Interviewer: An arginine on one of the target's loops stands out, meeting the binder through both a salt bridge and a hydrogen bond. The target is a YjbQ family protein from Thermoprotei, possibly one domain of it, and the binder is a 63-residue minibinder.

The target sequence is MPLGLRLARLTLDSPGYTAEDLTPAVLGLIRRQRLTNGVVTLYAASPGTAVVLIEYEPELLKDLEELIASLGGRSPVVSEALLGKEASAPVVRGSLETGRFKNFVFIDLSRSPGEKEVVAVLEGVFEGG

The starting binder is NEAEKIILKIIEEKFKEMRDIVENTKKLTDKEREQMLELLDRAEKRQKKSLKELFKELEEEEQ

Co-folded model of the target and the binder:
Amino acid sequence: MPLGLRLARLTLDSPGYTAEDLTPAVLGLIRRQRLTNGVVTLYAASPGTAVVLIEYEPELLKDLEELIASLGGRSPVVSEALLGKEASAPVVRGSLETGRFKNFVFIDLSRSPGEKEVVAVLEGVFEGG
Amino acid sequence: NEAEKIILKIIEEKFKEMRDIVENTKKLTDKEREQMLELLDRAEKRQKKSLKELFKELEEEEQ
């Protein structure tokens, strides 16, 4: 079956310091687009934001800030690089396979409230073409 | 740069885990598995390239 590519934009209203679990939105995209076998990549398009595959837990933001500080984080750009602007996971037979990566988590450490964007790229085989 | 090396290793380890899932699943044909591994390889190369470009720009700004 031929490989396809589909894009979606997710707009988030951020207080400028937040973590949000995007996994439900990704599952919805997989279902609606009928991606069967492929890769989903999320890209944090707004400055000072990131997307990571990590277990979502109450102390996540605090733990991430401590990690960034311990690695010598200096600017929002470096903090984004340490966390990652892109995160990917495979989809097998319509099932998102995150393994040890539990959730697609949007992270905003920009301290700038407002609309933020995440681009979802679905690449692979889509049922019904 | 030490931060770049740490992030690069994290990227590599995440993609290794994803490849292990794709390589070990019994739900894929051999052709489907090959396609999935190629998609993962492209995604990893893109993320590594973006990382290198970021740190190159940061070094240029310090000059």
């Amino acid at each position: 079956m031929p490989l396809g590519l589909r894009l979606a934009r997710l707009t988030l209203d951020s207080p400028g310091y937040t973590a949000e679990d995007l996994t439900p939105a990704v599952l919805g995209l997989i279902r609606r687009q009928r991606l069967t076998n492929g890769v989903v990549t999320l890209y944090a398009a707004s400055p000072g934001t990131a997307v990571v595959l990590i277990e979502y837990e109450p102390e996540l933001l605090k733990d991430l800030e401590e990690l960034i500080a311990s690695l010598g984080g200096r600017s929002p750009v470096v903090s984004e690089a340490l966390l990652g602007k892109e995160a990917s996971a495979p989809v097998v037979r319509g099932s998102l396979e995150t393994g040890r990566f539990k959730n697609f988590v949007f992270i905003d450490l920009s301290r700038s409230p407002g609309e933020k964007e995440v681009v979802a790229v679905l690449e692979g085989v889509f049922e019904g073409g | 740069n030490e931060a770049e090396k740490i992030i690069l290793k994290i990227i590599e380890e995440k993609f290794k885990e994803m490849r292990d899932i794709v390589e070990n699943t019994k739900k894929l044909t051999d052709k489907e598995r090959e396609q999935m591994l190629e998609l993962l390889d492209r995604a990893e190369k893109r993320q590594k390239k973006s990382l290198k470009e970021l740190f190159k720009e940061l070094e240029e700004e310090e000059q």

How do they fit together?

Designer: The binder's two helices lie across the target's strands and a helical patch, with the connecting loop beside that arginine, R93. All structures and binding effects here are computed, not measured. Each trial modifies the best design so far, called the reference.

Interviewer: The first trial is E32Y+F55L+L58R+E62M. Binder E32 pairs with target R93, F55 grazes target A81, L58 rests on target V77, and E62 has no steady partner. Which binds more tightly, variant or reference?

Designer: The reference, by a wide predicted margin. The variant cannot be placed reliably. Removing a salt bridge and putting charge against a valine are both plausible causes.

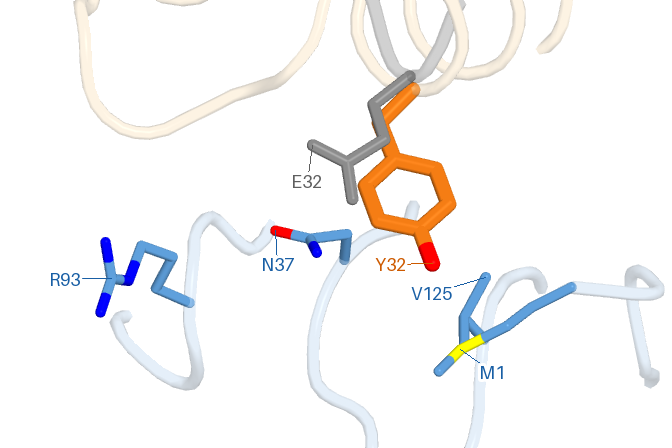
E32Y is shown near target N37 and R93, with the old side chain gray, the new one orange and target residues blue. The close-ups each come from a single predicted structure, whose polar contacts are dashed; the text follows the consensus of the predictions, so the two can differ.

Interviewer: Next is A43V, in the second helix, where the alanine just brushes target S88. Does it undermine what the reference does well?

Designer: No, it builds on it, with a large predicted gain, and becomes the reference. Binder V43 nestles against target V39, so its extra methyl groups probably fill spare room over the strand. Binder Q35 also gains a hydrogen bond to the backbone of target M1, while binder I6, F15 and V22 loosen their contacts.

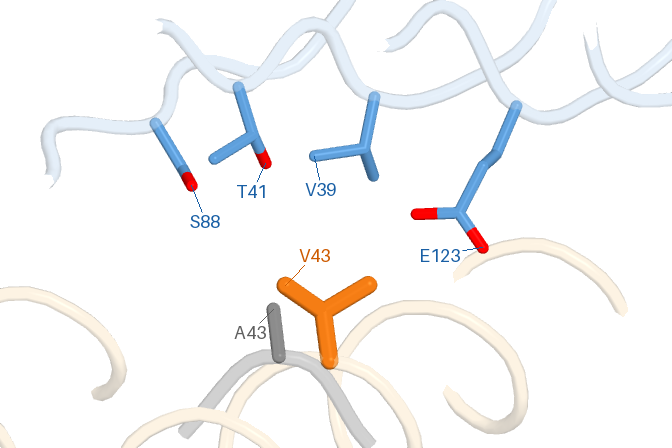
A43V is shown with target V39, T41, S88 and E123.

Interviewer: In I6A+S50H+E57K, binder S50 lightly touches target E86, while I6 and E57 have no steady partners. How does recognition change?

Designer: It is predicted to improve, and all three substitutions carry forward. Binder H50 hydrogen-bonds to target E86, which histidine can reach more readily than serine. A6 and K57 hold no lasting contact. The new bond is a plausible explanation, though the trial does not isolate it.

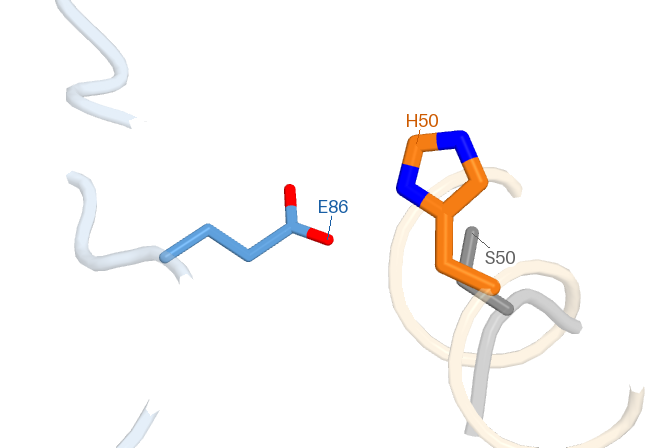
S50H is shown beside target E86.

Interviewer: Take K27L+E32D+M36W. Binder K27 lies against target V92 and bonds through its backbone to target R93, E32 pairs with that arginine, and M36 covers target N37 and G38. Which design binds more tightly?

Designer: The reference is predicted to be far ahead, and the variant has no dependable binding position. Aspartate may fall short of the arginine, and tryptophan may be too bulky where flexible methionine fits.

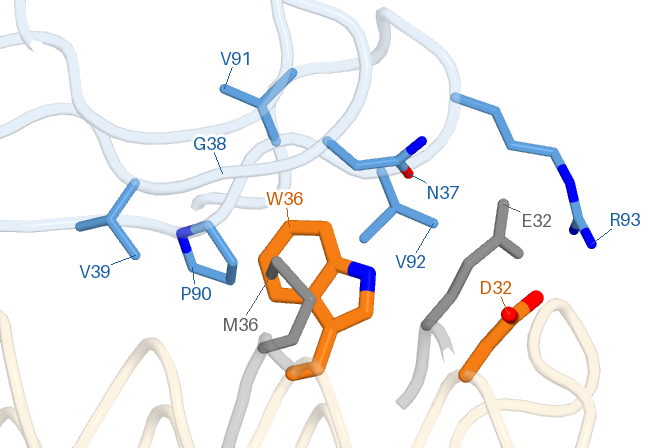
M36W and E32D are shown with target N37, G38, P90 and R93.

Interviewer: Then comes I21S+L39V+V43M+F55A. Binder I21 touches target E97, L39 spans target G38, V39 and E123, V43 meets target V39, and F55 has no steady partner. Does this undermine the reference?

Designer: Yes, severely in the prediction, leaving no trustworthy arrangement. Shortening one side chain and lengthening its neighbour could spoil the fit around target V39, although the other substitutions may contribute.

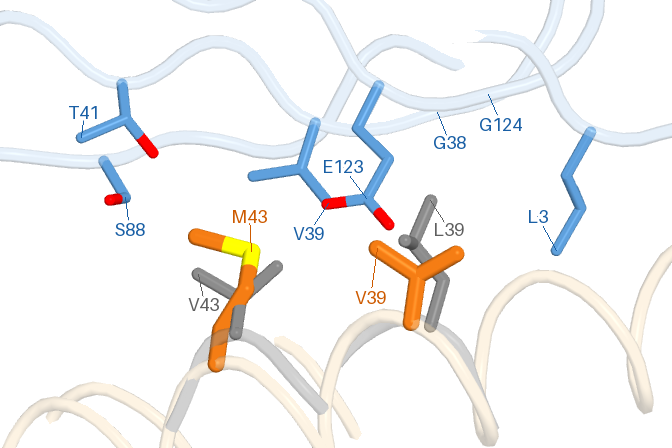
L39V and V43M are shown with target G38, V39, T41 and E123.

Interviewer: What about I7M+T25S+H50T+L51V? Binder I7 sits against target A81 and L82, T25 skims target V92, H50 bonds to target E86, and L51 has no steady partner.

Designer: Predicted recognition worsens. Binder M7 only grazes target A81, T50 loses the hydrogen bond, and V43 slips off target V39, though K27 gains contact with target R93. S25 and V51 behave much as before. Loosening at several points probably adds up.

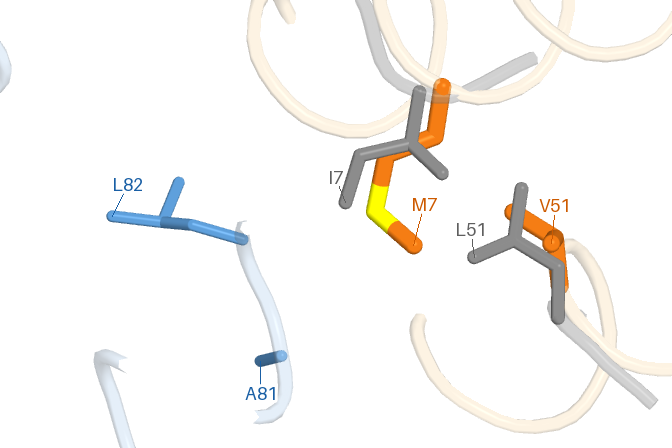
I7M and L51V are shown with target A81 and L82.

Interviewer: F15H replaces a first-helix residue that now only brushes target S88. Which version binds more tightly?

Designer: The reference, according to the model. Binder H15 makes no steady contact, while I21 picks up target P90. Those changes hardly explain the decline; perhaps phenylalanine helps hold the binder's own helices together.

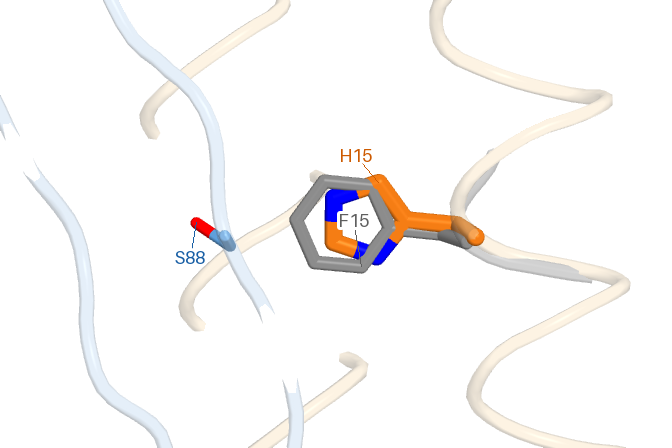
F15H is shown near target S88.

Interviewer: Binder M18 lies across target S88, A89 and P90. Does M18H undermine that interface?

Designer: No, it keeps pace in the prediction, and the reference stays. Histidine covers the same stretch and hydrogen-bonds to the backbone of target S88. Binder K14 gains a bond to the backbone of target L53 but approaches the like charge of target K102. The gains may be offset by that repulsion or by burying a polar ring.

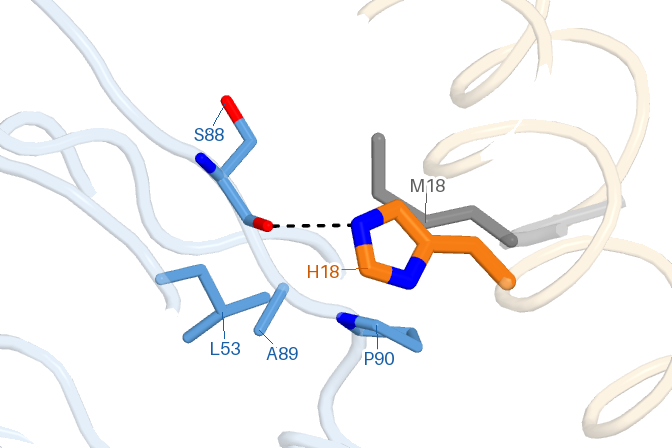
M18H is shown with target L53, S88, A89 and P90.

Interviewer: Binder R46, which starts out paired with target E86, now forms a salt bridge with target E123. How does R46V alter recognition?

Designer: Predicted recognition worsens sharply. Valine makes no lasting contact, having neither the reach nor the charge to engage the glutamate. Since this substitution comes alone, it is good evidence that the arginine matters.

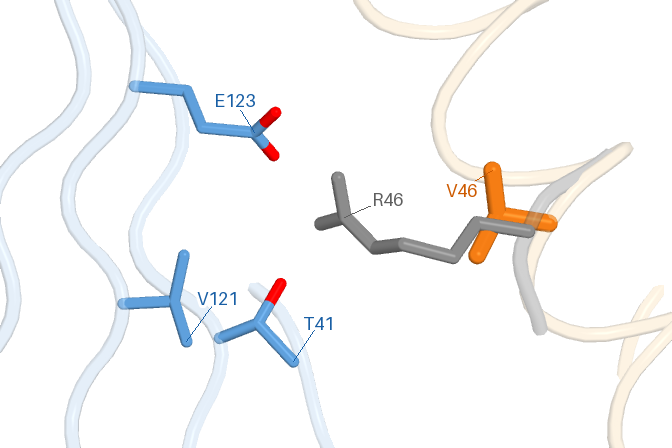
R46V is shown with target T41, V121 and E123.

Interviewer: Consider E17D+M18E+E32D+L54V. Binder E17 and E32 pair with target K102 and R93 respectively, M18 covers target S88 through P90, and L54 touches target V77. Which design binds more tightly?

Designer: The model favors the reference. Both aspartates lose their salt bridges, probably for lack of reach. Binder E18 keeps only target P90, and V54 shifts to target A81, which I7 leaves. New hydrogen bonds from binder K14 to target S88 apparently do not compensate.

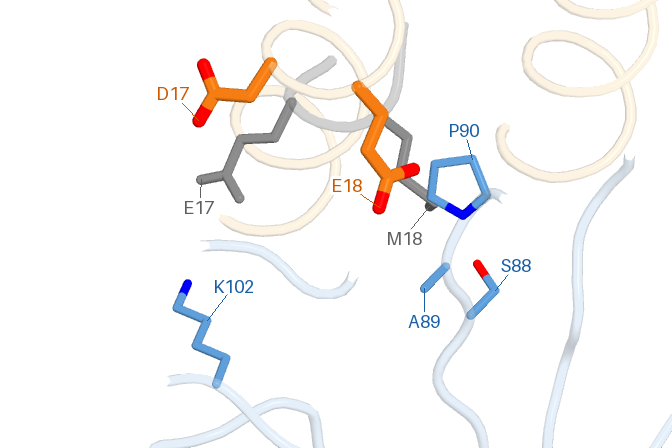
M18E and E17D are shown with target S88, A89, P90 and K102.

Interviewer: In I21M+L40F+R46I+Q47L, binder I21 touches target E97, L40 touches target V39, R46 pairs with target E123, and Q47 leans on target E86 while bonding to target S88. Does this undermine the reference?

Designer: Yes, the predicted loss is large, and the model cannot settle on a complex. Hydrocarbon replaces polar groups facing the target's glutamates. Losing the arginine could be enough, judging by R46V.

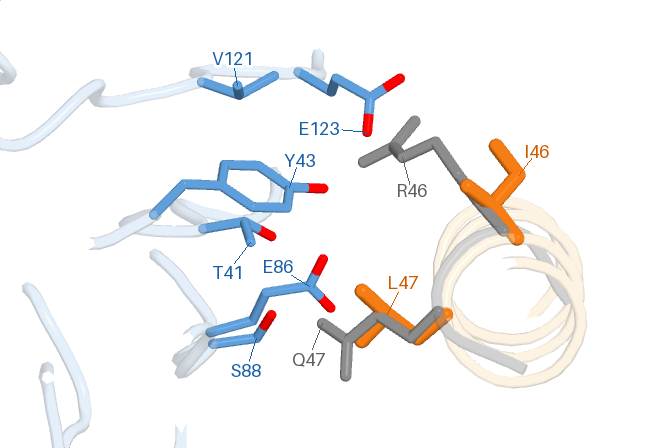
Q47L and R46I are shown with target Y43, E86, S88 and E123.

Interviewer: How does A3I+K27A+L28R+R46Y alter recognition? Binder A3 grazes target V78, K27 and L28 flank target V92, K27 also bonds to target R93, and R46 pairs with target E123.

Designer: It becomes much worse in the prediction, with no reliable placement. Position 46 again loses its charge, and the new binder R28 could be repelled by target R93. Their effects cannot be separated.

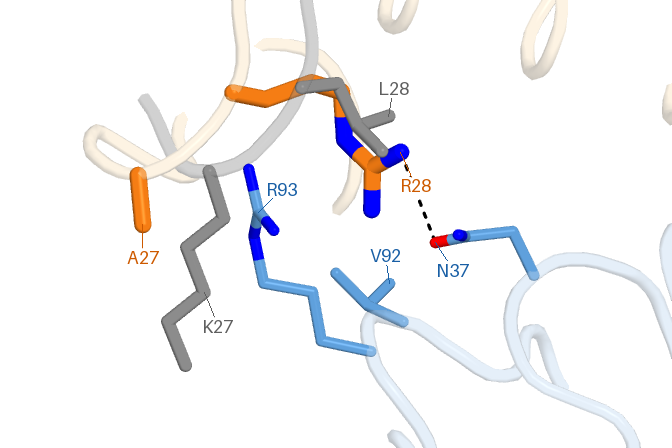
L28R and K27A are shown with target N37, V92 and R93.

Interviewer: Next is I7K+K14E+K16E+Q47T. Binder I7 rests on target A81 and L82, K14 and K16 have no steady partners, and Q47 contacts target E86 and S88. Which design binds more tightly?

Designer: The variant is predicted to, and it becomes the reference. Binder K7 still lies along target L82 and now hydrogen-bonds to the backbones of target L82 and L83. Lysine suits such a helix end, where carbonyl oxygens are often exposed. Binder T47 bonds to target E86, H50 settles against that glutamate, and L54 moves from target V77 to A81. E14 and E16 make no steady contact. The credit belongs to the set.

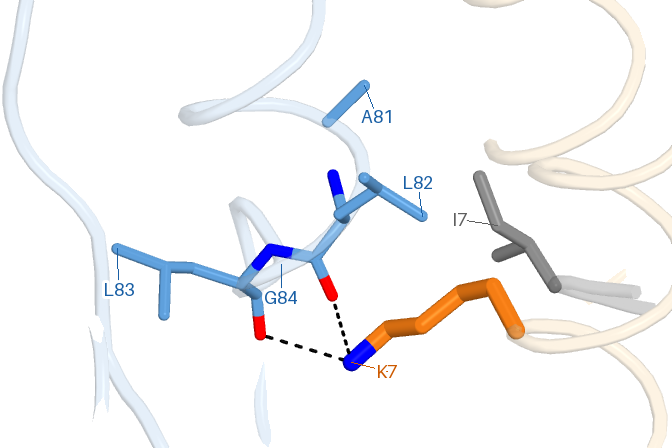
I7K is shown with target A81, L82, L83 and G84.

Interviewer: Does T25V+K27Y+R46K+L58Y undermine this reference? Binder T25 skims target V92, K27 contacts target V92 and R93, R46 bonds to target Y43 and pairs with E123, and L58 touches target V77.

Designer: Yes, heavily, by the prediction. Yet binder V25 sits against target V92, both tyrosines keep their predecessors' contacts, and K46 keeps the salt bridge. The hydrogen bond to target Y43 disappears, perhaps because lysine lacks arginine's broad bonding tip, but the contacts do not explain so large a drop.

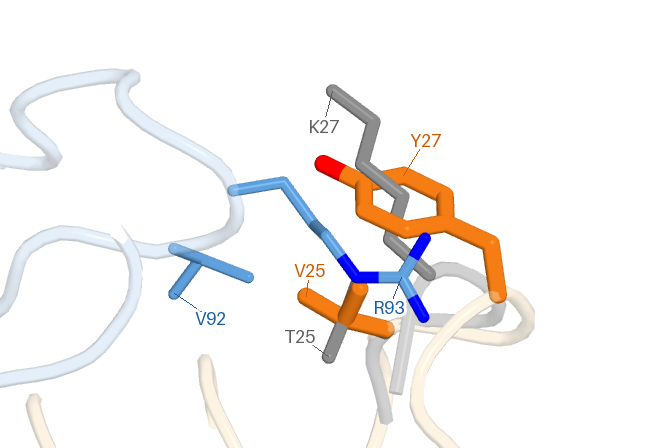
K27Y and T25V are shown with target V92 and R93.

Interviewer: Take K7V+Q35M+L39R+T47Y. Binder K7 bonds to the backbones of target L82 and L83, Q35 to that of target M1, and T47 to target E86, while L39 covers target G38, V39 and E123. What happens to recognition?

Designer: It deteriorates greatly in the model, and the binding position becomes uncertain. Valine and methionine cannot donate those side-chain hydrogen bonds, and arginine and tyrosine may crowd the strands.

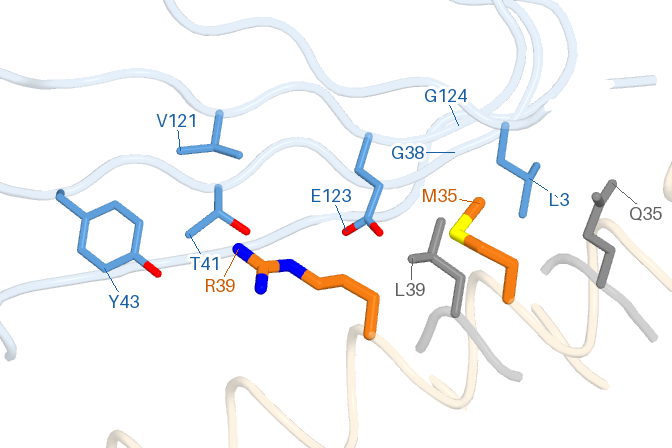
L39R and Q35M are shown with target L3, G38, Y43 and E123.

Interviewer: L51I changes a second-helix residue with no steady target contact. Which version binds more tightly?

Designer: Neither; they look equivalent in the prediction, so leucine stays. Isoleucine also makes no lasting contact, and its similar size and greasiness probably disturb little.

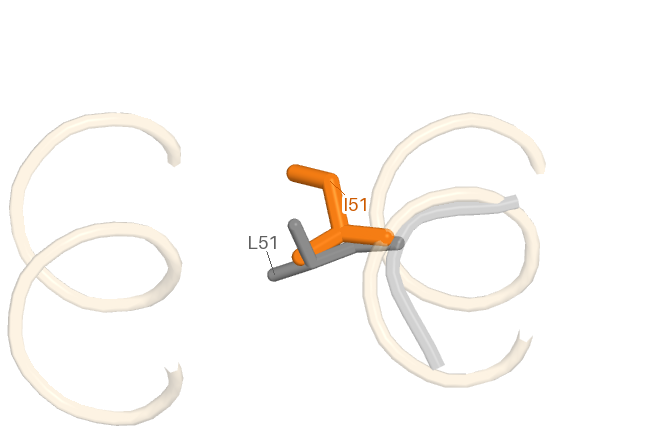
L51I is shown, with no target residue close enough to be drawn.

Interviewer: Binder E23, in the first helix, also has no steady partner. Does E23R undermine the reference?

Designer: No, predicted binding holds level, and the reference is kept. Arginine finds no partner either, so the charge reversal probably lies too far from the target to matter.

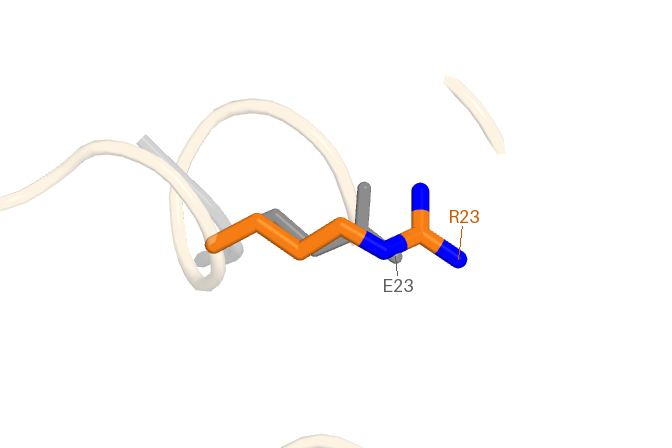
E23R is shown, with no target residue near enough to appear.

Interviewer: In F15K+M18K+V22P, binder F15 brushes target S88, M18 covers target S88 through P90, and V22 grazes target P90. How does recognition change?

Designer: It is predicted to worsen greatly, with no credible placement. Lysines put charge where nonpolar side chains sat, and proline may distort the first helix.

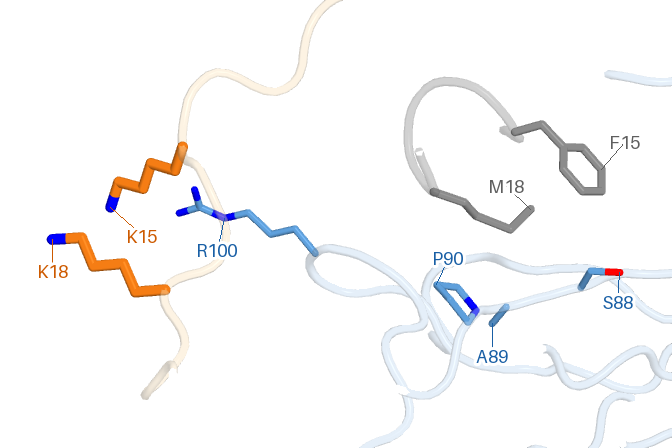
M18K and F15K are shown with target S88, A89, P90 and R100, the variant laid onto the earlier design's pose.

Interviewer: Which design is best overall?

Designer: The one carrying I6A+I7K+K14E+K16E+A43V+Q47T+S50H+E57K. It is predicted to bind far better than the start, with a confidently modelled interface.

Its sequence is NEAEKAKLKIIEEEFEEMRDIVENTKKLTDKEREQMLELLDRVEKRTKKHLKELFKKLEEEEQ

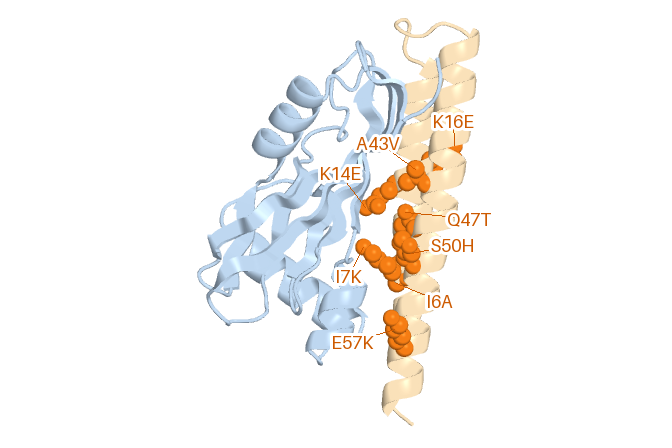
The whole final complex is shown with the target pale blue, the binder pale orange and side chains that differ from the start as orange spheres.

Interviewer: What does this target want from a binder?

Designer: The predictions favor a nonpolar centre ringed by polar groups with enough reach. The clearest evidence supports valine at binder position 43, against target V39, and arginine at 46, reaching target E123 and Y43. Binder M36, L39 and L40 complete that centre. Position 18 covers target S88 through P90 with methionine or histidine, and phenylalanine is preferred to histidine at 15.

Combined substitutions give less direct support for binder K7 at the target's helix end, hydrogen-bonding T47 and H50 beside target E86, and glutamates at 17 and 32 facing target K102 and R93. The best design also keeps binder K27 and L28 against target V92, and L54, F55 and L58 on target V77 and A81.

The predictions argue against removing the arginine at 46 and, more tentatively, against shortening those glutamates, crowding the centre, or putting charge or proline into the first helix's nonpolar stretch at 15, 18 and 22.